Student: Which surface of the transcriptional regulator MraZ, from Alphaproteobacteria, does this 68-residue minibinder cover?

The target sequence: MFLSTSHNKIDKKGRVSVPATYRNQLEIEGGSLILFQSLQFKCLEGTTVKRMKQYIDAIDDLDAMSNEASILRMMMADSFELKYDSEGRVVVPDKLLSFAKIKNTAVFMGIGRSFLIWSDVEYKNQYDKTQKILSKSGPPKLILKAKRSQVDD

The starting binder: SDEDREEIMAAAYNYAEIKFDDDGDGGDEIEALADLLRVMRKHNASEESIEEVQALMFMVALQANRNQ

A model of the two together, with the target as the first chain:
């Protein structure tokens, strides 16, 4: 599993240290990192080759002409397989850095079966949004409706 | 449309089952919320609704990392 959050410096060439615990998990699954644009947030997602193959297999079950399949194929076309050096660093491609607005700091955030890489600004923005929304609105109304249906029905 | 709303609610039901009958970890919750976001975007759900589910997903991930 990918867990913990760390703030690592990234240089002008896009070189950044991958957290050691993440490298341990990647080594279990073949040692390569797949990095792509997140579908859920304004950040990057990193995962294993094995996990990426599971995504590809799931896409094969979709209607090939659907908008969903097209979006997923575009995201995969912009994915990169990266290998870390002897010091545990990778070079993040400029296309991904620009998408995520990463400049001097990369925030690694574990999410279980994969991890996210944020700019410090976008990480803070999402953190602040999360606090405001959940303190003001509570749980999403859609989730509350789903819970009620399970109990009342 | 009604079909769009039904697919969104089905994904929401799946998250609720994992959350409230869940003996697993935050990873399963996060995957269910990521799938819900995918379906919501597929059907052009409001930005407000998207942001609410994003906030929940981000919080679940923060809590999972803190319980290490």
């Amino acid at each position: 599993m990918f867990l913990s959050t760390s703030h690592n410096k990234i240089d002008k060439k896009g070189r950044v240290s991958v957290p050691a615990t993440y490298r341990n998990q990647l080594e279990i699954e073949g040692g390569s990192l797949i990095l792509f644009q997140s579908l859920q947030f304004k950040c990057l997602e990193g995962t294993t080759v094995k996990r990426m193959k599971q995504y590809i297999d799931a896409i094969d079950d979709l209607d090939a002409m659907s908008n969903e399949a097209s979006i997923l194929r575009m995201m995969m076309a912009d994915s990169f397989e990266l290998k870390y050096d002897s010091e545990g660093r990778v070079v993040v491609p400029d296309k991904l850095l620009s998408f995520a607005k990463i400049k001097n700091t990369a925030v690694f955030m574990g999410i279980g079966r994969s991890f996210l890489i944020w700019s410090d600004v976008e990480y803070k923005n999402q953190y602040d949004k999360t606090q405001k929304i959940l303190s003001k609105s509570g749980p999403p109304k859609l989730i509350l409706k789903a819970k009620r249906s399970q109990v009342d029905d | 449309s009604d079909e769009d709303r039904e697919e969104i609610m089905a994904a929401a039901y799946n998250y609720a089952e994992i959350k409230f009958d869940d003996d697993g970890d935050g990873g399963d919750e996060i995957e269910a919320l990521a799938d819900l976001l995918r379906v919501m975007r597929k059907h052009n759900a409001s930005e407000e609704s998207i942001e609410e589910v994003q906030a929940l997903m981000f919080m679940v991930a923060l809590q999972a990392n803190r319980n290490q």

Tutor: The binder's first helix lies along the target's C-terminal stretch, Leu142 to Gln150. Its second meets the target's Gln40 and the charged Arg51, Glu68 and Arg113. Its third crosses a largely hydrophobic target surface that includes Phe41, Met109, Trp118 and Tyr127. Every gain, loss or lack of change discussed here is, like the structures, estimated by computation rather than measured.

Student: The first trial makes Y13R, M59E and A64Y. Binder Tyr13 touches target Ala146 and hydrogen-bonds with Ser149 and Gln150, binder Met59 rests on target Leu134, and binder Ala64 has no stable partner. What happens?

Tutor: Together they are expected to enhance affinity, and this becomes the running best. Binder Arg13 keeps only target Ala146, while binder Glu59 retains target Leu134 and hydrogen-bonds to Gln131. The new Tyr64 covers target Met1, Leu3, Ile111 and Gly112. That aromatic packing plausibly helps, but no substitution can be credited separately.

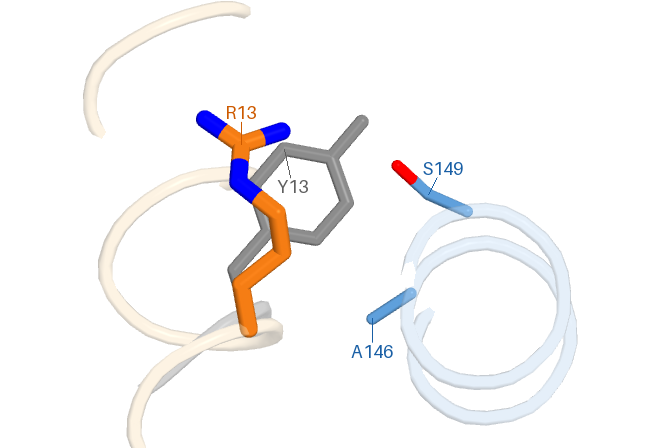
Y13R beside target Ala146 and Ser149, with the old side chain gray, the new one orange and target residues blue. These views use one predicted model apiece and draw its polar contacts as dashes; some don't hold up in repeat predictions, and the text doesn't count them.

Student: What about F20D, replacing a first-helix ring that leans on target Lys147?

Tutor: Predicted affinity holds steady, so the substitution is not kept. The aspartate finds no lasting partner. Binder Ala16 picks up target Lys147, perhaps compensating, while binder Ala12 leaves target Leu142.

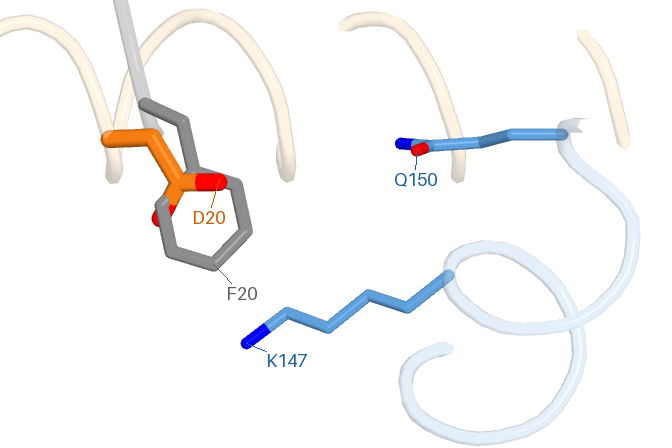
F20D with target Lys147 and Gln150.

Student: Next come E17I, D28E and Q68N. Binder Glu17 grazes target Gln150, binder Asp28 forms a salt bridge with target Arg113, and the binder's terminal Gln68 touches target Leu3.

Tutor: Affinity is expected to stay about the same, and the running best stands. Positions 17 and 68 keep their contacts, but the longer Glu28 loses the bridge. Binder Phe58 also leaves target Phe41, and binder Asn65 loses its hydrogen bond to target Thr5. The contacts don't explain why this costs so little.

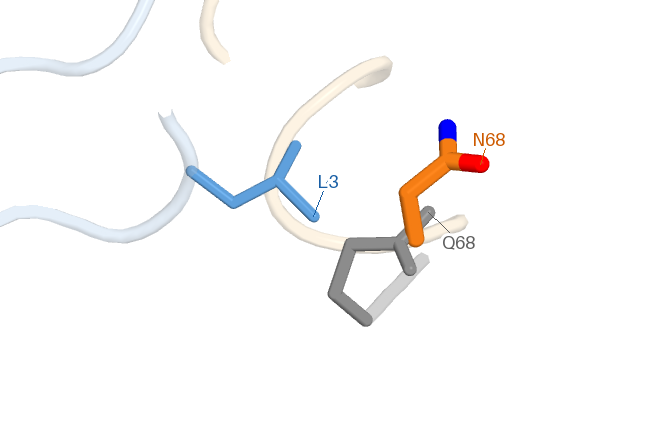
Q68N next to target Leu3.

Student: And K42H? In the running best, this second-helix lysine only brushes target Glu68.

Tutor: No real change in affinity is predicted, so lysine stays. The histidine hydrogen-bonds to target Asn67 and touches Ile71. Losses may offset that: binder Arg38 stops packing against target Glu68, and the bond to target Thr5 disappears.

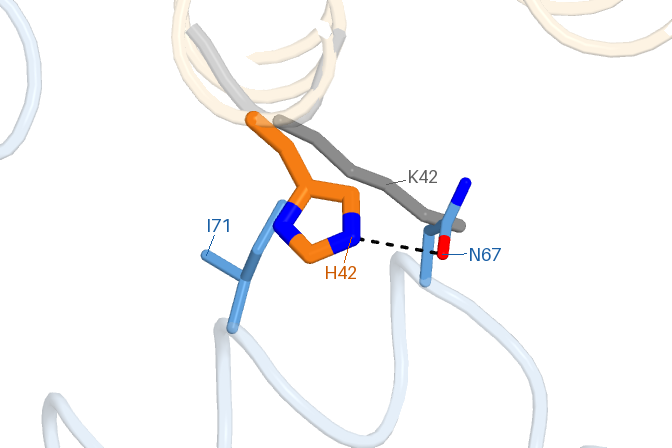
K42H with target Asn67 and Ile71, the old binder laid onto the new pose.

Student: A61V enlarges a third-helix alanine that just reaches target Met109 and Ile111. How does it fare?

Tutor: It comes out neutral for predicted affinity and is dropped. Valine settles against both residues, but its binder neighbours Leu62, Tyr64 and Asn65 each give up some packing. It seems to redistribute contact more than add it.

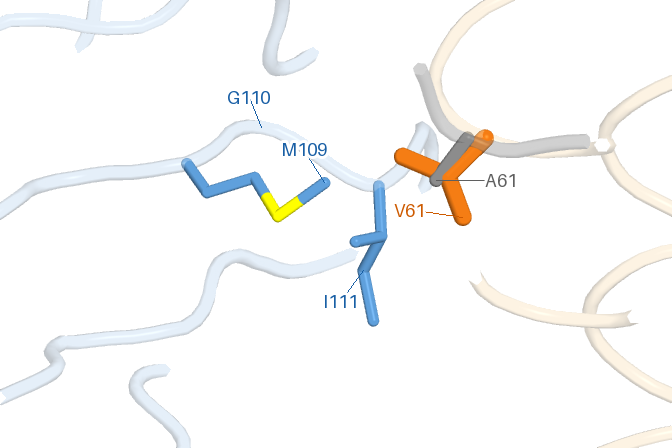
A61V facing target Met109, Gly110 and Ile111.

Student: Suppose that alanine changes through A61Q, along with A12I and Q68D. Binder Ala12 sits against target Leu142, and binder Gln68 against target Leu3.

Tutor: This set is expected to reduce affinity greatly and is rejected. The isoleucine meets target Ala146 instead, the glutamine touches target Ile111, and the aspartate hardly reaches target Leu3. Binder Ile8, Met9 and Arg13 all lose contacts. Bulk at position 12 may displace the first helix, and a polar amide may suit the hydrophobic patch poorly, but the effects cannot be separated.

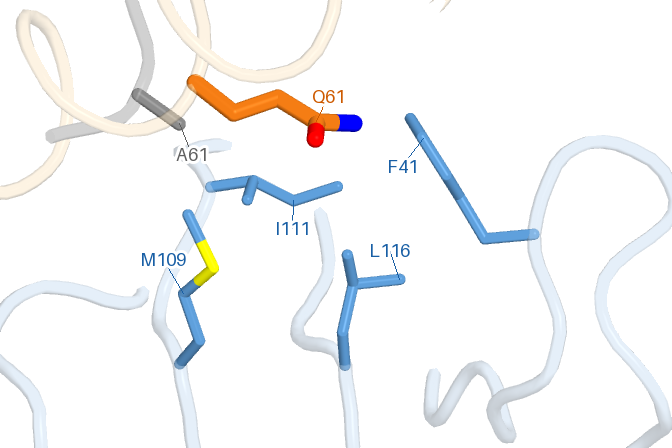
A61Q among target Phe41, Met109, Ile111 and Leu116.

Student: Now A61V returns with E17D and F20E. The original glutamate skims target Gln150, and the phenylalanine lies on target Lys147.

Tutor: Expected affinity is level with the running best, which stays. Binder Asp17 hydrogen-bonds to target Gln150, binder Glu20 has no steady partner, and the valine again meets target Met109 and Ile111. Binder Ala55, Tyr64 and Asn65 lose contacts, so gains and losses may cancel.

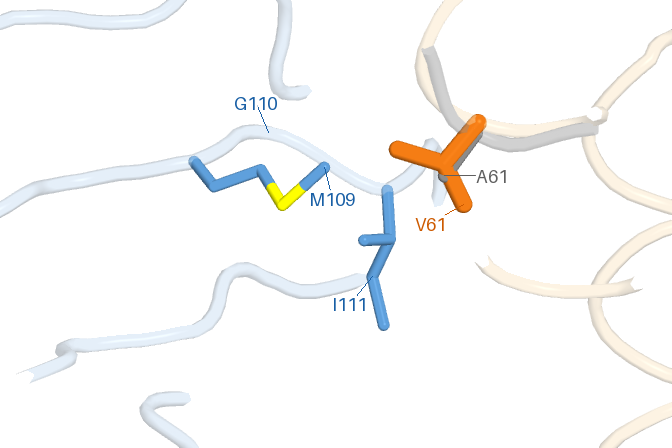
A61V alongside target Met109, Gly110 and Ile111.

Student: I8M, A34Y and E52R alter all three helices. The old residues touch target Leu142, Gln40 and Pro140, respectively. What follows?

Tutor: The combination is expected to reduce affinity, so it is set aside. The tyrosine adds target Ile111 and a hydrogen bond to Glu45, and the arginine adds target Ile133. However, the methionine scarcely reaches target Leu142, binder Leu36 shifts off that residue, and binder Glu31 loses its salt bridge to target Arg113. Larger side chains may unsettle the existing fit, though none is singled out.

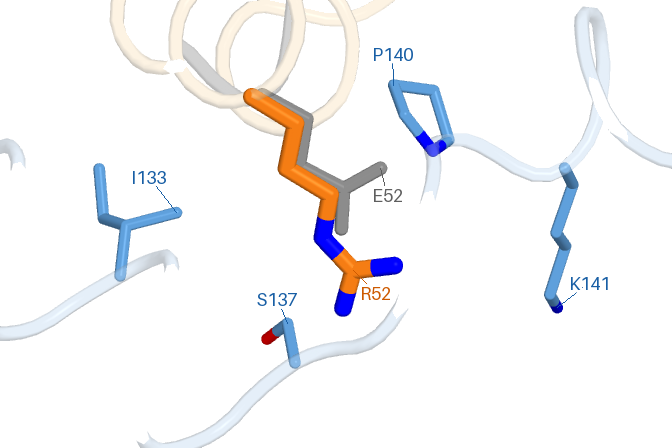
E52R near target Ile133, Ser137, Pro140 and Lys141.

Student: What of D28Y, L37I and K42Y, all in the second helix? The aspartate pairs with target Arg113, the leucine contacts target Gln40, and the lysine grazes target Glu68.

Tutor: They are expected to reduce affinity and are not carried forward. Binder Tyr28 hydrogen-bonds to target Arg113, the isoleucine keeps target Gln40, and binder Tyr42 touches target Asn67. The whole binder shifts, with its Ile8 and Met9 leaving target Leu142, Lys145 and Ala146. That lost first-helix packing is a plausible cause.

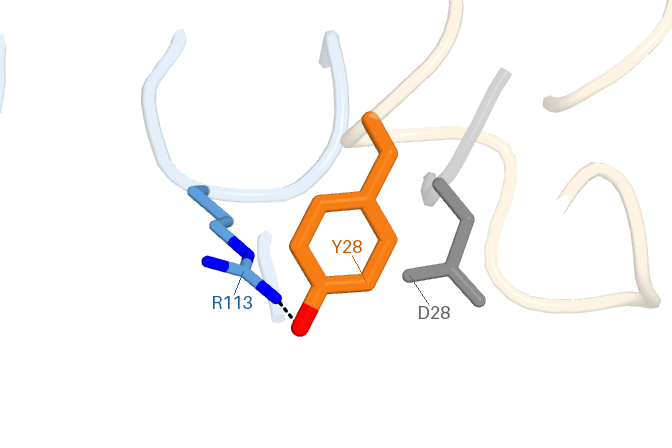
D28Y beside target Arg113.

Student: R66F replaces a third-helix arginine in marginal contact with target Tyr127. Does the ring matter?

Tutor: It leaves predicted affinity essentially unchanged and is not adopted. The phenylalanine makes no lasting contact, suggesting that this position lies outside the useful interface.

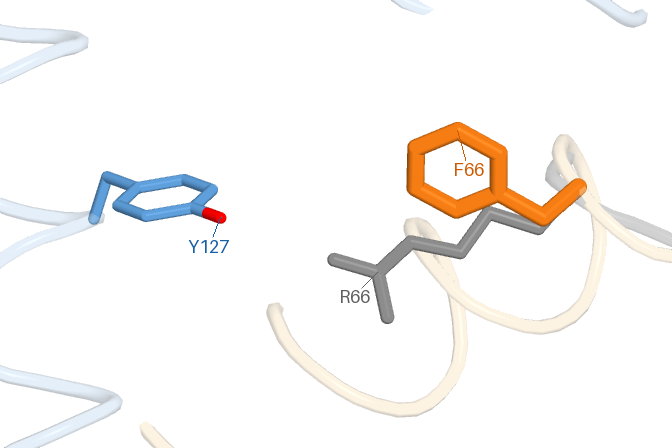
R66F with target Tyr127.

Student: And R41T, where the second-helix arginine lightly touches target Leu39 and Gln40?

Tutor: Again, similar affinity is expected, and the running best remains. The shorter threonine has no stable contact, but there is probably little to lose here.

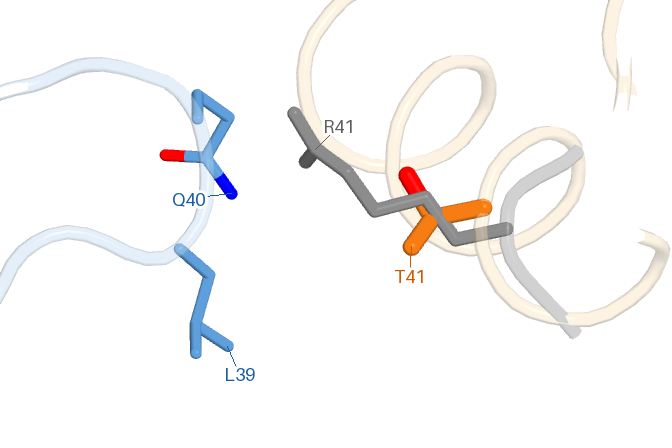
R41T with target Leu39 and Gln40.

Student: What does D28E do alone, given the aspartate's salt bridge to target Arg113?

Tutor: Computed affinity hardly moves, and aspartate is retained. Glutamate again fails to hold the bridge, so that pairing looks dispensable, perhaps because binder Glu31 also engages the same arginine.

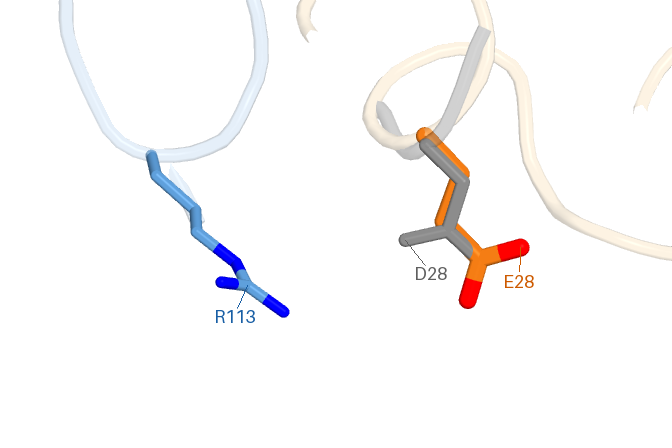
D28E near target Arg113.

Student: Next is A16L, at a first-helix alanine that only skims target Lys147 and Gln150.

Tutor: This substitution is expected to enhance affinity, and it joins the running best. Leucine nestles against target Ile143, Ala146 and Lys147, probably burying nonpolar surface that alanine cannot cover. Binder Glu48 and Glu52 also gain polar contacts with target Lys141, although binder Ala12 and Arg13 leave target Leu142 and Ala146, respectively.

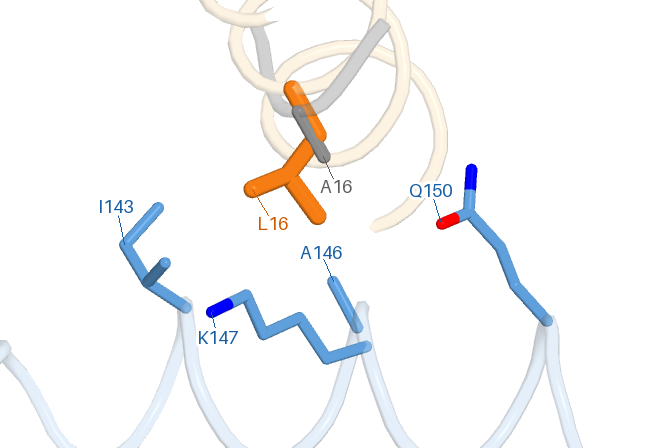
A16L with target Ile143, Ala146, Lys147 and Gln150.

Student: On that background, how does L36F do? This second-helix leucine rests against target Leu142.

Tutor: The prediction is for comparable affinity, so leucine stays. The ring spans target Leu142 and Ile143, while binder Arg13 loses target Gln150. Since binder Leu16 already contacts that isoleucine, further coverage may add little.

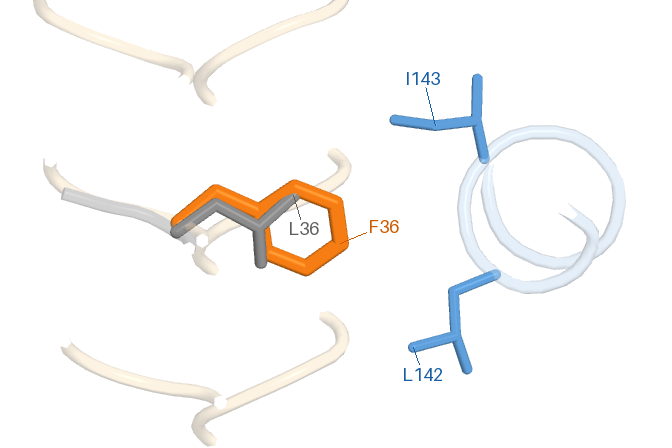
L36F beside target Leu142 and Ile143.

Student: A55L changes a third-helix alanine that sits against target Thr130 and Ile133. What is the result?

Tutor: Here leucine is expected to reduce affinity, and it is discarded. It keeps both contacts and adds target Lys129, but binder Ala34 leaves target Gln40, and the bond to target Thr5 is lost. Alanine already fits closely, so extra bulk may push on the helix despite new contacts elsewhere.

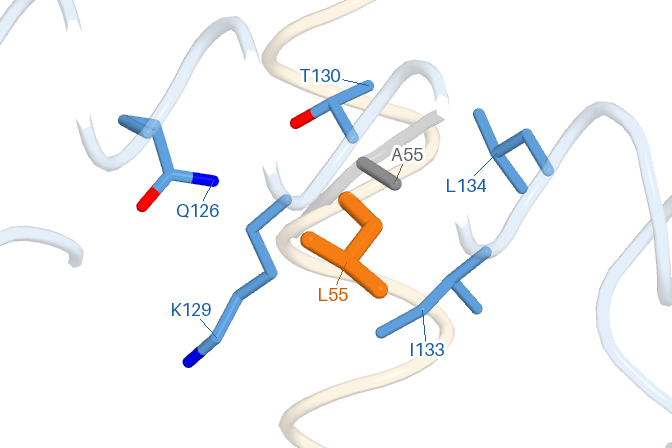
A55L among target Gln126, Lys129, Thr130, Ile133 and Leu134.

Student: Consider H43N, L56I and A61M. The histidine has no regular target partner, the leucine lies on target Pro140, and the alanine brushes target Met109, Gly110 and Ile111.

Tutor: As a group they are expected to reduce affinity, leaving the running best in place. The asparagine remains unengaged, the isoleucine keeps target Pro140, and the methionine reaches target Phe41, Met109, Ile111 and Leu116. Binder Glu48 and Glu52 lose their polar links to target Lys141, which may account for the decline.

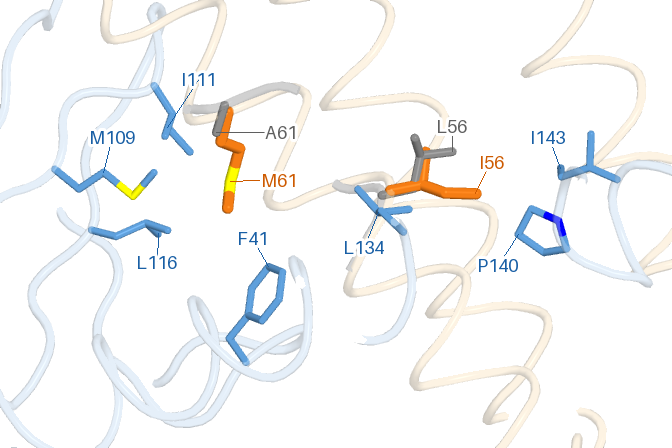
A61M and L56I with target residues including Phe41, Met109, Ile111 and Pro140.

Student: What if A61M alone replaces that lightly touching alanine?

Tutor: No appreciable effect on affinity is expected, and it is not kept. Methionine reaches the same hydrophobic residues, and the links to target Lys141 survive, though the bond to target Thr5 goes. The previous decline therefore seems to involve H43N or L56I. The latter is the likelier suspect, since it puts a beta-branched side chain beside target Pro140.

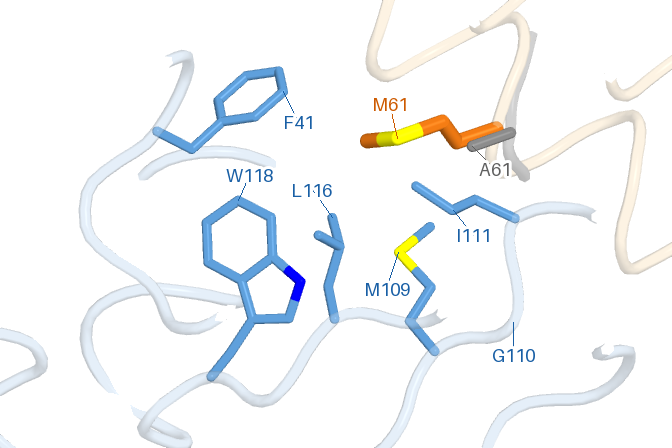
A61M with target Phe41, Met109, Gly110, Ile111, Leu116 and Trp118.

Student: Which design is best overall?

Tutor: The one carrying Y13R, A16L, M59E and A64Y, which together are expected to enhance affinity over the start. Its interface is predicted with confidence.

Its sequence: SDEDREEIMAAARNYLEIKFDDDGDGGDEIEALADLLRVMRKHNASEESIEEVQALMFEVALQYNRNQ

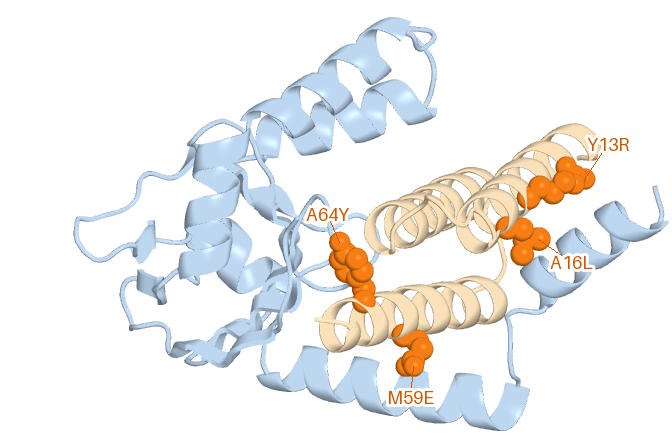
The final complex, with the target pale blue, the binder pale orange and side chains that differ from the start as orange spheres.

Student: So what does this target want from a binder?

Tutor: The predictions favor hydrophobic packing along the binder's helices. Its aromatic Phe58 sits among target Phe41, Met109, Trp118, Tyr123 and Tyr127, flanked by binder Met57 and Leu62, though no trial varies these. Binder Ile8, Leu36 and Met40 gather around target Leu142, and binder Leu56 covers target Pro140. Leucine at binder position 16 has the clearest individual support, while Tyr64 is favored as part of a set with Arg13 and Glu59.

Polar side chains complete the modelled interface. Binder Glu31 pairs with target Arg51 and Arg113, binder Glu48 and Glu52 engage target Lys141, and the binder's Gln54 and Asn65 amides hydrogen-bond to the target's backbone.

The predictions also favor keeping binder position 55 small, and avoiding combinations that loosen the first helix or the links to target Lys141. Binder position 61 tolerates valine or methionine without benefit, whereas glutamine there appears only in a strongly disfavored set. Extra contacts alone do not guarantee higher predicted affinity: added bulk seems most useful where there is room for it and the surrounding fit largely survives.